The site on this PadR family transcriptional regulator, from an unclassified Lysinibacillus, posed a problem of mixed chemistry. Its helices presented aromatic and aliphatic side chains interspersed with lysines, arginines and polar loops, so a binder had to cover a greasy surface without burying unpaired charges. Computation alone judged whether each change strengthened, weakened or preserved binding, and the structures were likewise predicted rather than measured.

Target sequence: MAIQIFILSKLMDGDNYPYNLKKQISELQSLDSINGLTESKLYYHIESLAKQGLIETKEVIKEDNRPDKHVFSITEKGREALPKKIYKSLESANTIGDMVIGLANMKYVDRDKIVHILEKKLNGMHSKWDLLFKSERKHLVKPGVEVLADFVSDYANFRIQGSIQYLERLIEHVRKEEI

Starting minibinder, 68 residues: QFKNEFARIIYEFATGFYLIIVLYTDEEQDKEILEKAEKWFKKAMGIVEEIEEEAEELEEEEEEEEEQ

Predicted structure:
């Protein structure tokens, strides 16, 4: 979950409290433009991380005429969990956009393991596409519609090869420590 | 509808290509062509299903971990 990785990564930098985290996430969501993070959703993830023992309340700051400020710290268990959550996030990523939060936190992970995860995705794409695209199918198309069938095939191949090429470039950037 | 972008591209390709064959092939004259096309189409849908099932399984694992 990108929100939980974001919370843990911010707490790696220092103790924090929900209002400040919500403010930072809200800025990211306005750039994403689809859904605002509700306050209840943020507190759900904070409560989930606390229940797992990955964060803990460090301090409750009492303020007159204002709600109490609950300051959270990452635990040792939380520090150990952050790389594992990043690896799982990349393993489950369905788009490049899904990968951004993990790739923004490379300093917390084993780089060789990240390369392995991405290479596994790349190899899976190659093998599945080759299996389908190299299958004999063109002789099934009637004369007179070959150009339309070729266009459909060529467009799909362009989209797939584009994805493969950019994933290859991403892997090289990770290997060279440029990300 | 689709979790995985690669699966979506395969689905769009396979449905479009299969539709071209089906629309322009006379079943009474070329039943073998339609049978081969259906076999190829089912192979493509099997790949899509495999990718999407894996995506669903990983999502379920994340939900289970968050509910502990």
């Amino acid at each position: 979950m990108a929100i939980q990785i974001f919370i843990l990564s911010k707490l790696m930098d220092g103790d924090n409290y929900p209002y400040n985290l919500k403010k930072q996430i809200s800025e990211l969501q306005s750039l994403d433009s689809i859904n605002g993070l509700t306050e209840s959703k943020l507190y759900y993830h904070i409560e989930s991380l606390a229940k797992q023992g990955l964060i803990e309340t460090k301090e409750v700051i009492k303020e007159d005429n204002r709600p109490d400020k609950h300051v959270f710290s990452i635990t040792e268990k939380g520090r150990e969990a952050l790389p594992k959550k990043i690896y799982k996030s990349l393993e489950s990523a369905n788009t490049i956009g899904d990968m951004v939060i993990g790739l923004a936190n490379m300093k917390y992970v084993d780089r060789d393991k990240i390369v392995h995860i991405l290479e596994k995705k790349l190899n899976g794409m190659h093998s599945k596409w080759d299996l389908l695209f190299k299958s004999e199918r063109k002789h099934l198309v009637k004369p007179g519609v070959e150009v339309l069938a070729d266009f459909v095939s060529d467009y799909a191949n362009f989209r797939i090869q584009g994805s493969i090429q950019y994933l290859e470039r991403l892997i090289e950037h990770v290997r060279k420590e440029e990300i | 509808q689709f979790k995985n972008e690669f699966a979506r591209i395969i689905y769009e390709f396979a449905t479009g290509f299969y539709l071209i064959i089906v629309l322009y092939t006379d079943e009474e004259q070329d039943k073998e062509i339609l049978e081969k096309a259906e076999k190829w189409f089912k192979k493509a849908m099997g790949i899509v299903e495999e990718i999407e099932e894996e995506a669903e399984e990983l999502e379920e694992e994340e939900e289970e971990e968050e509910e502990q």

The binder was modelled as two helices. On the first, F6, I9, F13, F17 and I20 lay along a largely hydrophobic strip that included target W129, V152 and I160. The second ran from target L140 past L132 and K128, ending in an acidic stretch near target K88 and M1. Each mutant was made from, and compared with, the reference: the best design up to that point.

The first mutant, E5S, D30M, I47T and E66D, scored far below the starting design. It could not be placed reliably on the target, so its new contacts were unknown. Previously, binder D30 had formed a salt bridge with target K142, binder I47 had rested against target K128, and binder E66 had reached target M1, Q4 and S48. Methionine could not preserve that salt bridge, one possible cost among several.

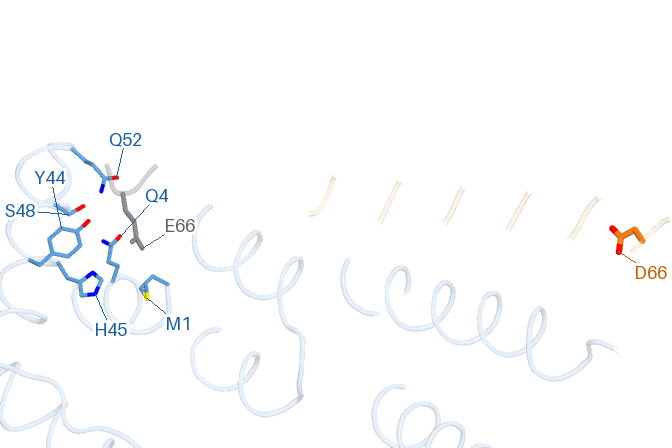
E66D, laid onto the earlier pose near target M1, Q4 and S48, with the old side chain gray, the new one orange and target residues blue. Only one of the repeated predictions is pictured each time, with dashes for its possible hydrogen bonds; the text follows the consensus of the predictions, so the two can differ.

I9Y, F13T and T25D together also scored far below the reference. Binder F13, midway along the first helix, had filled a pocket lined by target W129, L132, F133, R137, V152, S153 and A156; threonine reached only F133 and A156. Binder Y9 kept the isoleucine's partners, and D25 gained a salt bridge to target K142. The emptied pocket probably outweighed that gain.

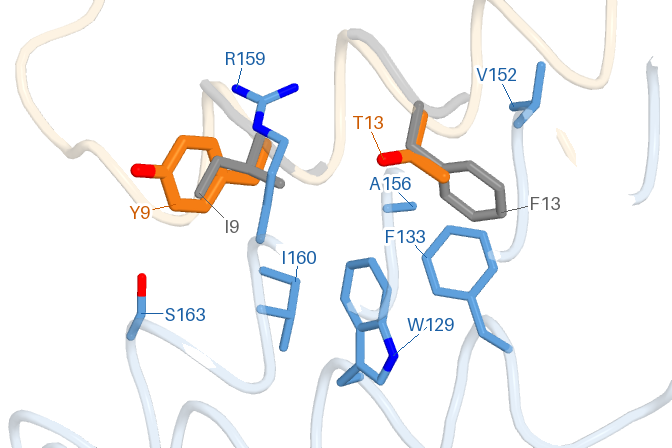
F13T and I9Y beside target W129, F133, A156 and I160.

A mutant carrying A44V, I47M, E50K and Q68F scored below the reference. On the second helix, V44 still met target L132, but M47 shifted from target K128 to L132, and binder W40 lost its hold on that leucine. Crowding around the leucine may have contributed, as may the charge reversal at binder position 50, near target K128.

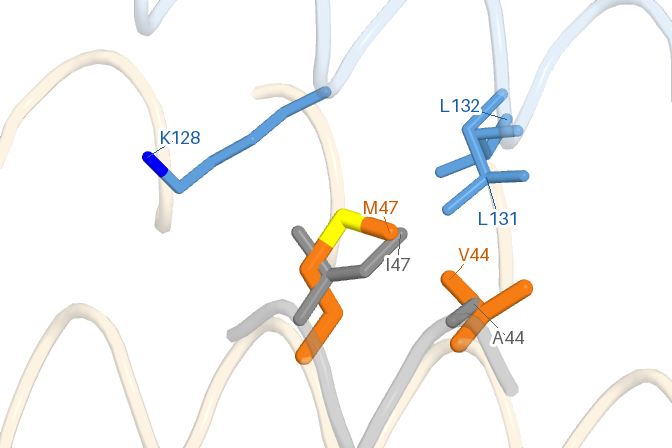
I47M and A44V with target K128, L131 and L132.

With I21T, D30L and E50L, the design scored far below the reference. Binder T21 still touched target L140, though threonine offered less hydrophobic surface. In the loop between the binder's helices, L30 gave up the salt bridge to target K142 and found no lasting replacement. Both swaps plausibly loosened the grip on the same target loop.

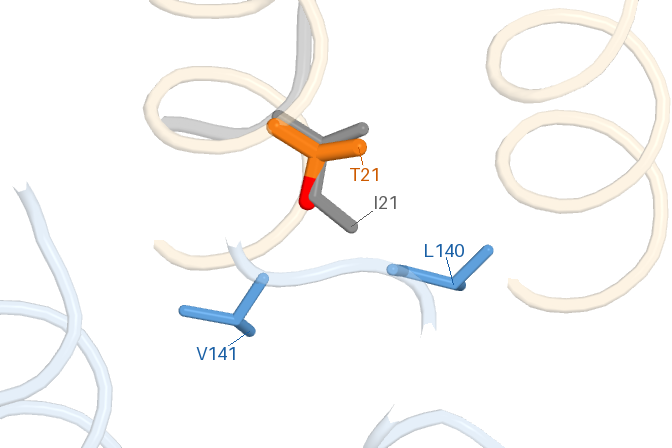
I21T next to target L140 and V141.

The combination F13W, A37F and E66Y scored far below the reference. Binder W13 retained the pocket contacts and added a hydrogen bond to target S153, while binder F37 settled against target L140. Binder Y66 lost a backbone hydrogen bond to target S48, and binder W40 left target L132. This mix of gains and losses explained the drop poorly, although the larger rings may have strained the fit.

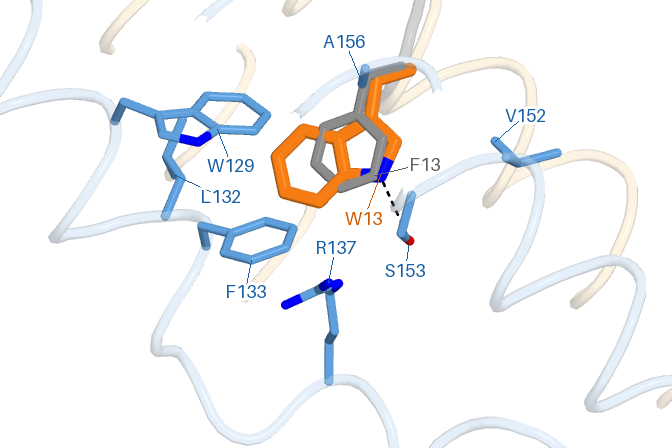
F13W among target W129, L132, F133, V152 and S153.

Next came E5P, I9F and A55S, which scored above the reference. At the start of the first helix, where proline is often tolerated, P5 nestled against target N94 and T95, which the glutamate had only grazed. Binder F9 kept target R159 and I160 and also reached W129 and A156. Binder S55 added a hydrogen bond to target N94, although binder E12 lost its salt bridge to target R159. Any of the swaps could have helped, and all three were carried forward.

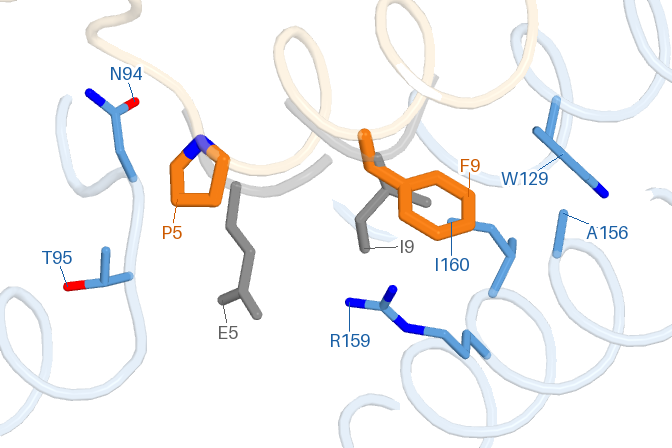
I9F and E5P with target N94, T95, W129, R159 and I160.

Against this new reference, A37G, I51T, E62R and E65D scored below. Binder T51 traded packing against target K128 for a hydrogen bond. Binder R62 kept its bond to target S92 but left target K88, with which binder D65 formed a salt bridge. Repulsion between arginine and lysine, or a helix weakened by glycine, might have accounted for the decline.

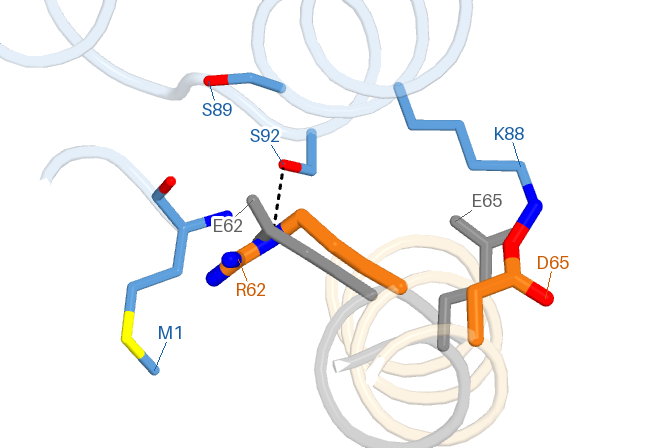
E62R and E65D near target M1, K88 and S92.

The swaps A44S, E50R, L58V and E62S gave a mutant that scored far below the reference. Binder R50 no longer lay against target K128, and the short S62 lost target M1 and S92 while scarcely reaching K88. Binder V58 added contact with target E91, but the bond from binder S55 to target N94 disappeared. Removing two acids that faced lysines was a plausible cause.

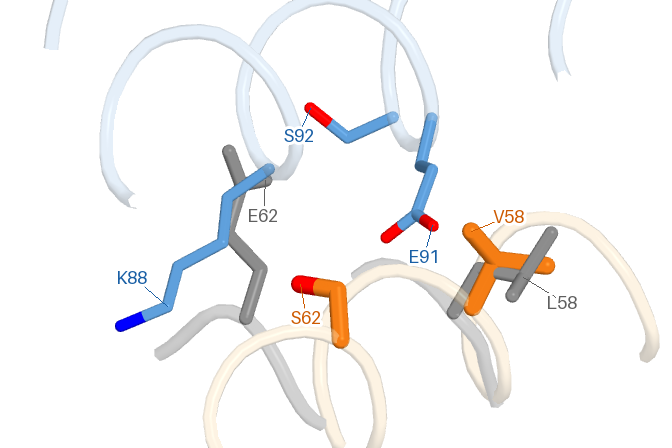
E62S and L58V by target K88, E91 and S92, with the old binder laid onto the new pose.

Y24G, E65D and E66D scored far below the reference, and no dependable binding arrangement emerged. Binder Y24 had covered target V145 from the end of the first helix, and glycine removed that side chain entirely. The other swaps kept their charge but shortened their reach toward target K88, M1 and Q4. The tyrosine seemed the greater chemical loss.

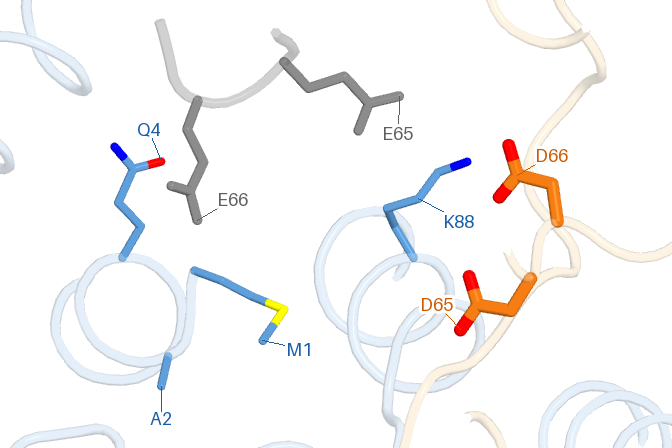
E66D and E65D, laid onto the earlier pose near target M1, Q4 and K88.

A mutant with F9Q, K36E, K43F and E66D scored above the reference. Binder E36 kept target L140 and gained packing and a hydrogen bond with target H139. Binder F43 exchanged the lysine's hydrogen bonds for hydrophobic contact with both target L131 and L132. Binder Q9 retained only target I160, but the salt bridge from binder E12 to target R159 returned, and binder D66 preserved most of the glutamate's contacts. All four swaps entered the reference, with their individual shares unresolved.

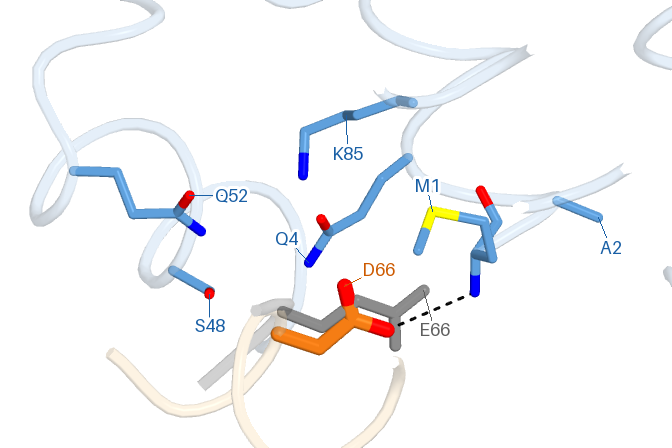
E66D with target M1, Q4, S48 and Q52.

On that background, F6L, E12V, I21Y and E67A scored far below the reference and left the binder's placement uncertain. Binder F6 had spanned target M125, K128, W129 and I160, a patch that leucine might have filled less well. Binder V12 could not pair with target R159, and binder Y21 brought extra bulk to a position facing target L140.

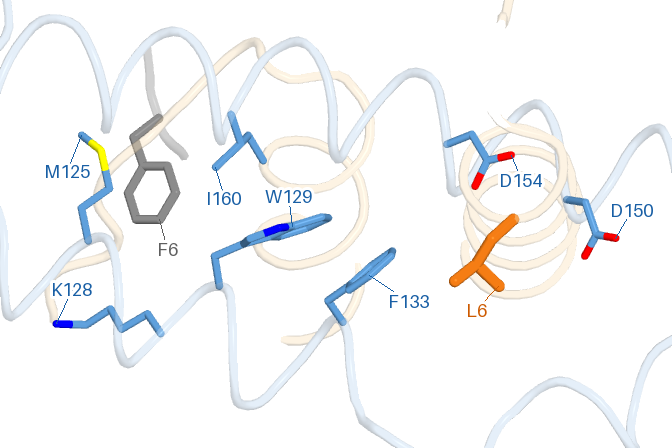
F6L, laid onto the earlier pose among target M125, K128, W129 and I160.

F13Y, F43L, I51E and E67Y likewise scored far below the reference. Binder Y13 hydrogen-bonded to target R137 but lost V152, suggesting that the hydroxyl displaced the ring within its pocket. Binder L43 held target L131 and let go of L132. New salt bridges from binder E50 and E51 to target K128 did not rescue the mutant, nor did contact between binder Y67 and target Y44.

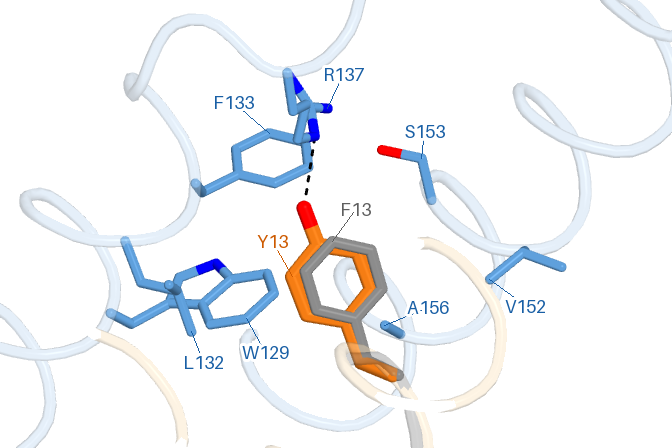
F13Y amid target W129, L132, R137 and V152.

The mutant K3R, F17Y and E65D scored about level with the reference, which stayed unchanged. Binder position 3 bonded to target N94 through its backbone, so the side chain presumably mattered little. Binder Y17 met target R137, V141 and A149 just as phenylalanine had. Binder D65 gained a salt bridge to target K88, while its neighbour D66 lost hydrogen bonds to target M1 and S48.

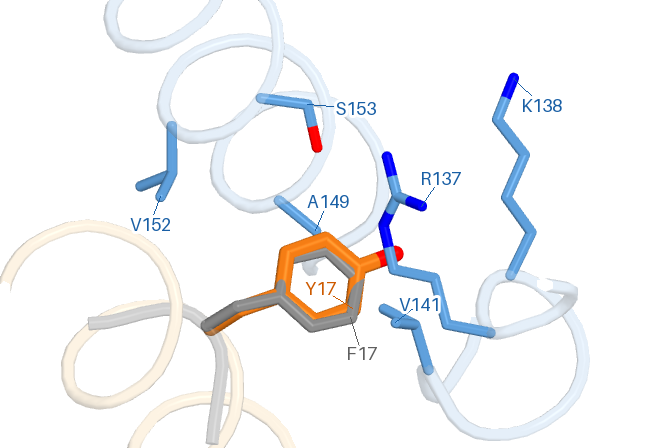
F17Y against target R137, V141 and A149.

With F6M, A37N and E54Q, the binder scored below the reference. Its flexible M6 kept target M125 and W129 but lost K128 and I160, and its neutral Q54 gave up a salt bridge to target K128. That lysine thus lost a hydrophobic partner and a charged one, either of which could have lowered predicted binding.

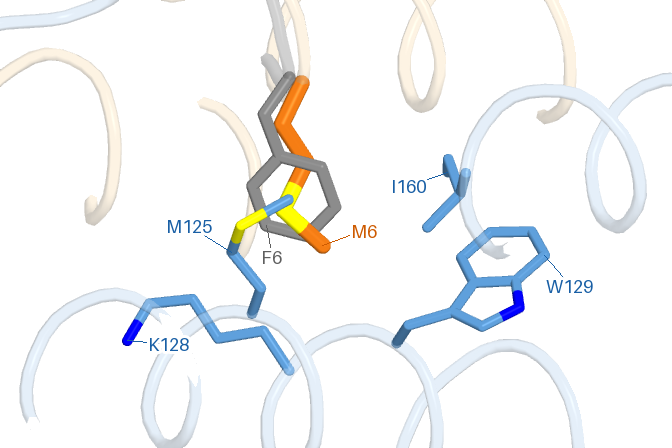
F6M with target M125, K128, W129 and I160.

Y24E, E50R, E54R and E62A scored far below the reference, without a trustworthy model of the complex. Two binder glutamates that had met target K128 became arginines, which would be expected to repel it. Binder A62 lacked the group that had bonded to target S92, and binder E24 put a charge where a ring had covered target V145.

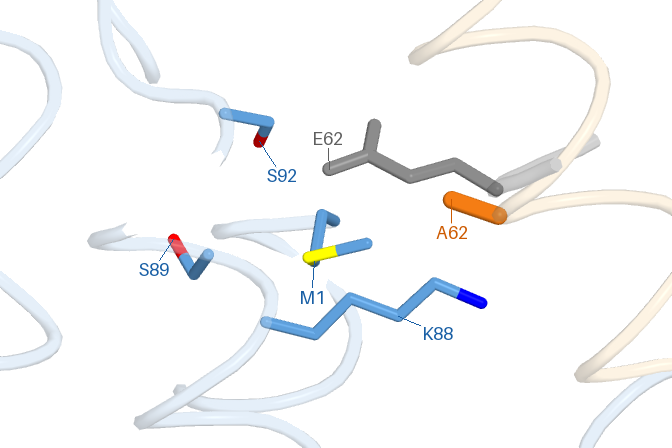
E62A, laid onto the earlier pose beside target M1, K88 and S92.

A mutant combining W40L, A44Y, E65D and D66E scored below the reference. Binder W40 had lain against target L132 and R137 and hydrogen-bonded to S135, whereas leucine only skimmed the area. Binder Y44 touched target L132, but binder F43 lost that contact, perhaps through crowding. The acidic swaps kept their partners and added a salt bridge to target K88, so the middle of the second helix was the likelier source of the loss.

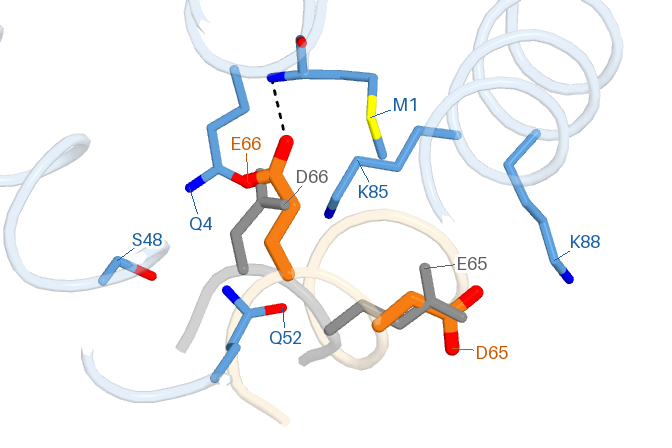
D66E and E65D near target M1, Q4, S48 and K88.

The best design overall was the reference established by F9Q, K36E, K43F and E66D. It differed from the start by E5P, I9Q, K36E, K43F, A55S and E66D, scored above it, and had a confidently predicted interface.

Final sequence: QFKNPFARQIYEFATGFYLIIVLYTDEEQDKEILEEAEKWFKFAMGIVEEIEEESEELEEEEEEEDEQ

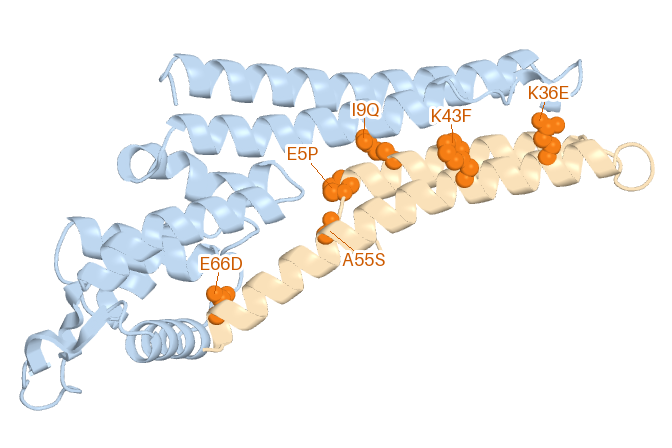
The whole final complex, with the target pale blue, the binder pale orange and side chains that differ from the start as orange spheres.

The predictions favored a hydrophobic face on the binder's first helix: F6 against target M125 and W129, F13 in the pocket around target W129 and V152, an aromatic ring at binder position 17, and binder I20, I21 and Y24 over the target stretch from L140 to V152. On the second helix they favored W40, F43 and a small A44 around target L131 and L132. Binder position 9 was more permissive, since phenylalanine and glutamine each appeared in an improved mutant.

Around that core, the favored design set acids against target bases: binder E12 with target R159, D30 with K142, E50 and E54 with K128, and E62 with K88. It also placed binder E36 by target H139, and binder P5 and S55 by target N94. The predictions argued against resizing F13, replacing the rings at binder positions 6, 24 or 40, enlarging A44, and neutralizing or reversing those acids. Because every mutant carried several swaps, each of these preferences remained an inference.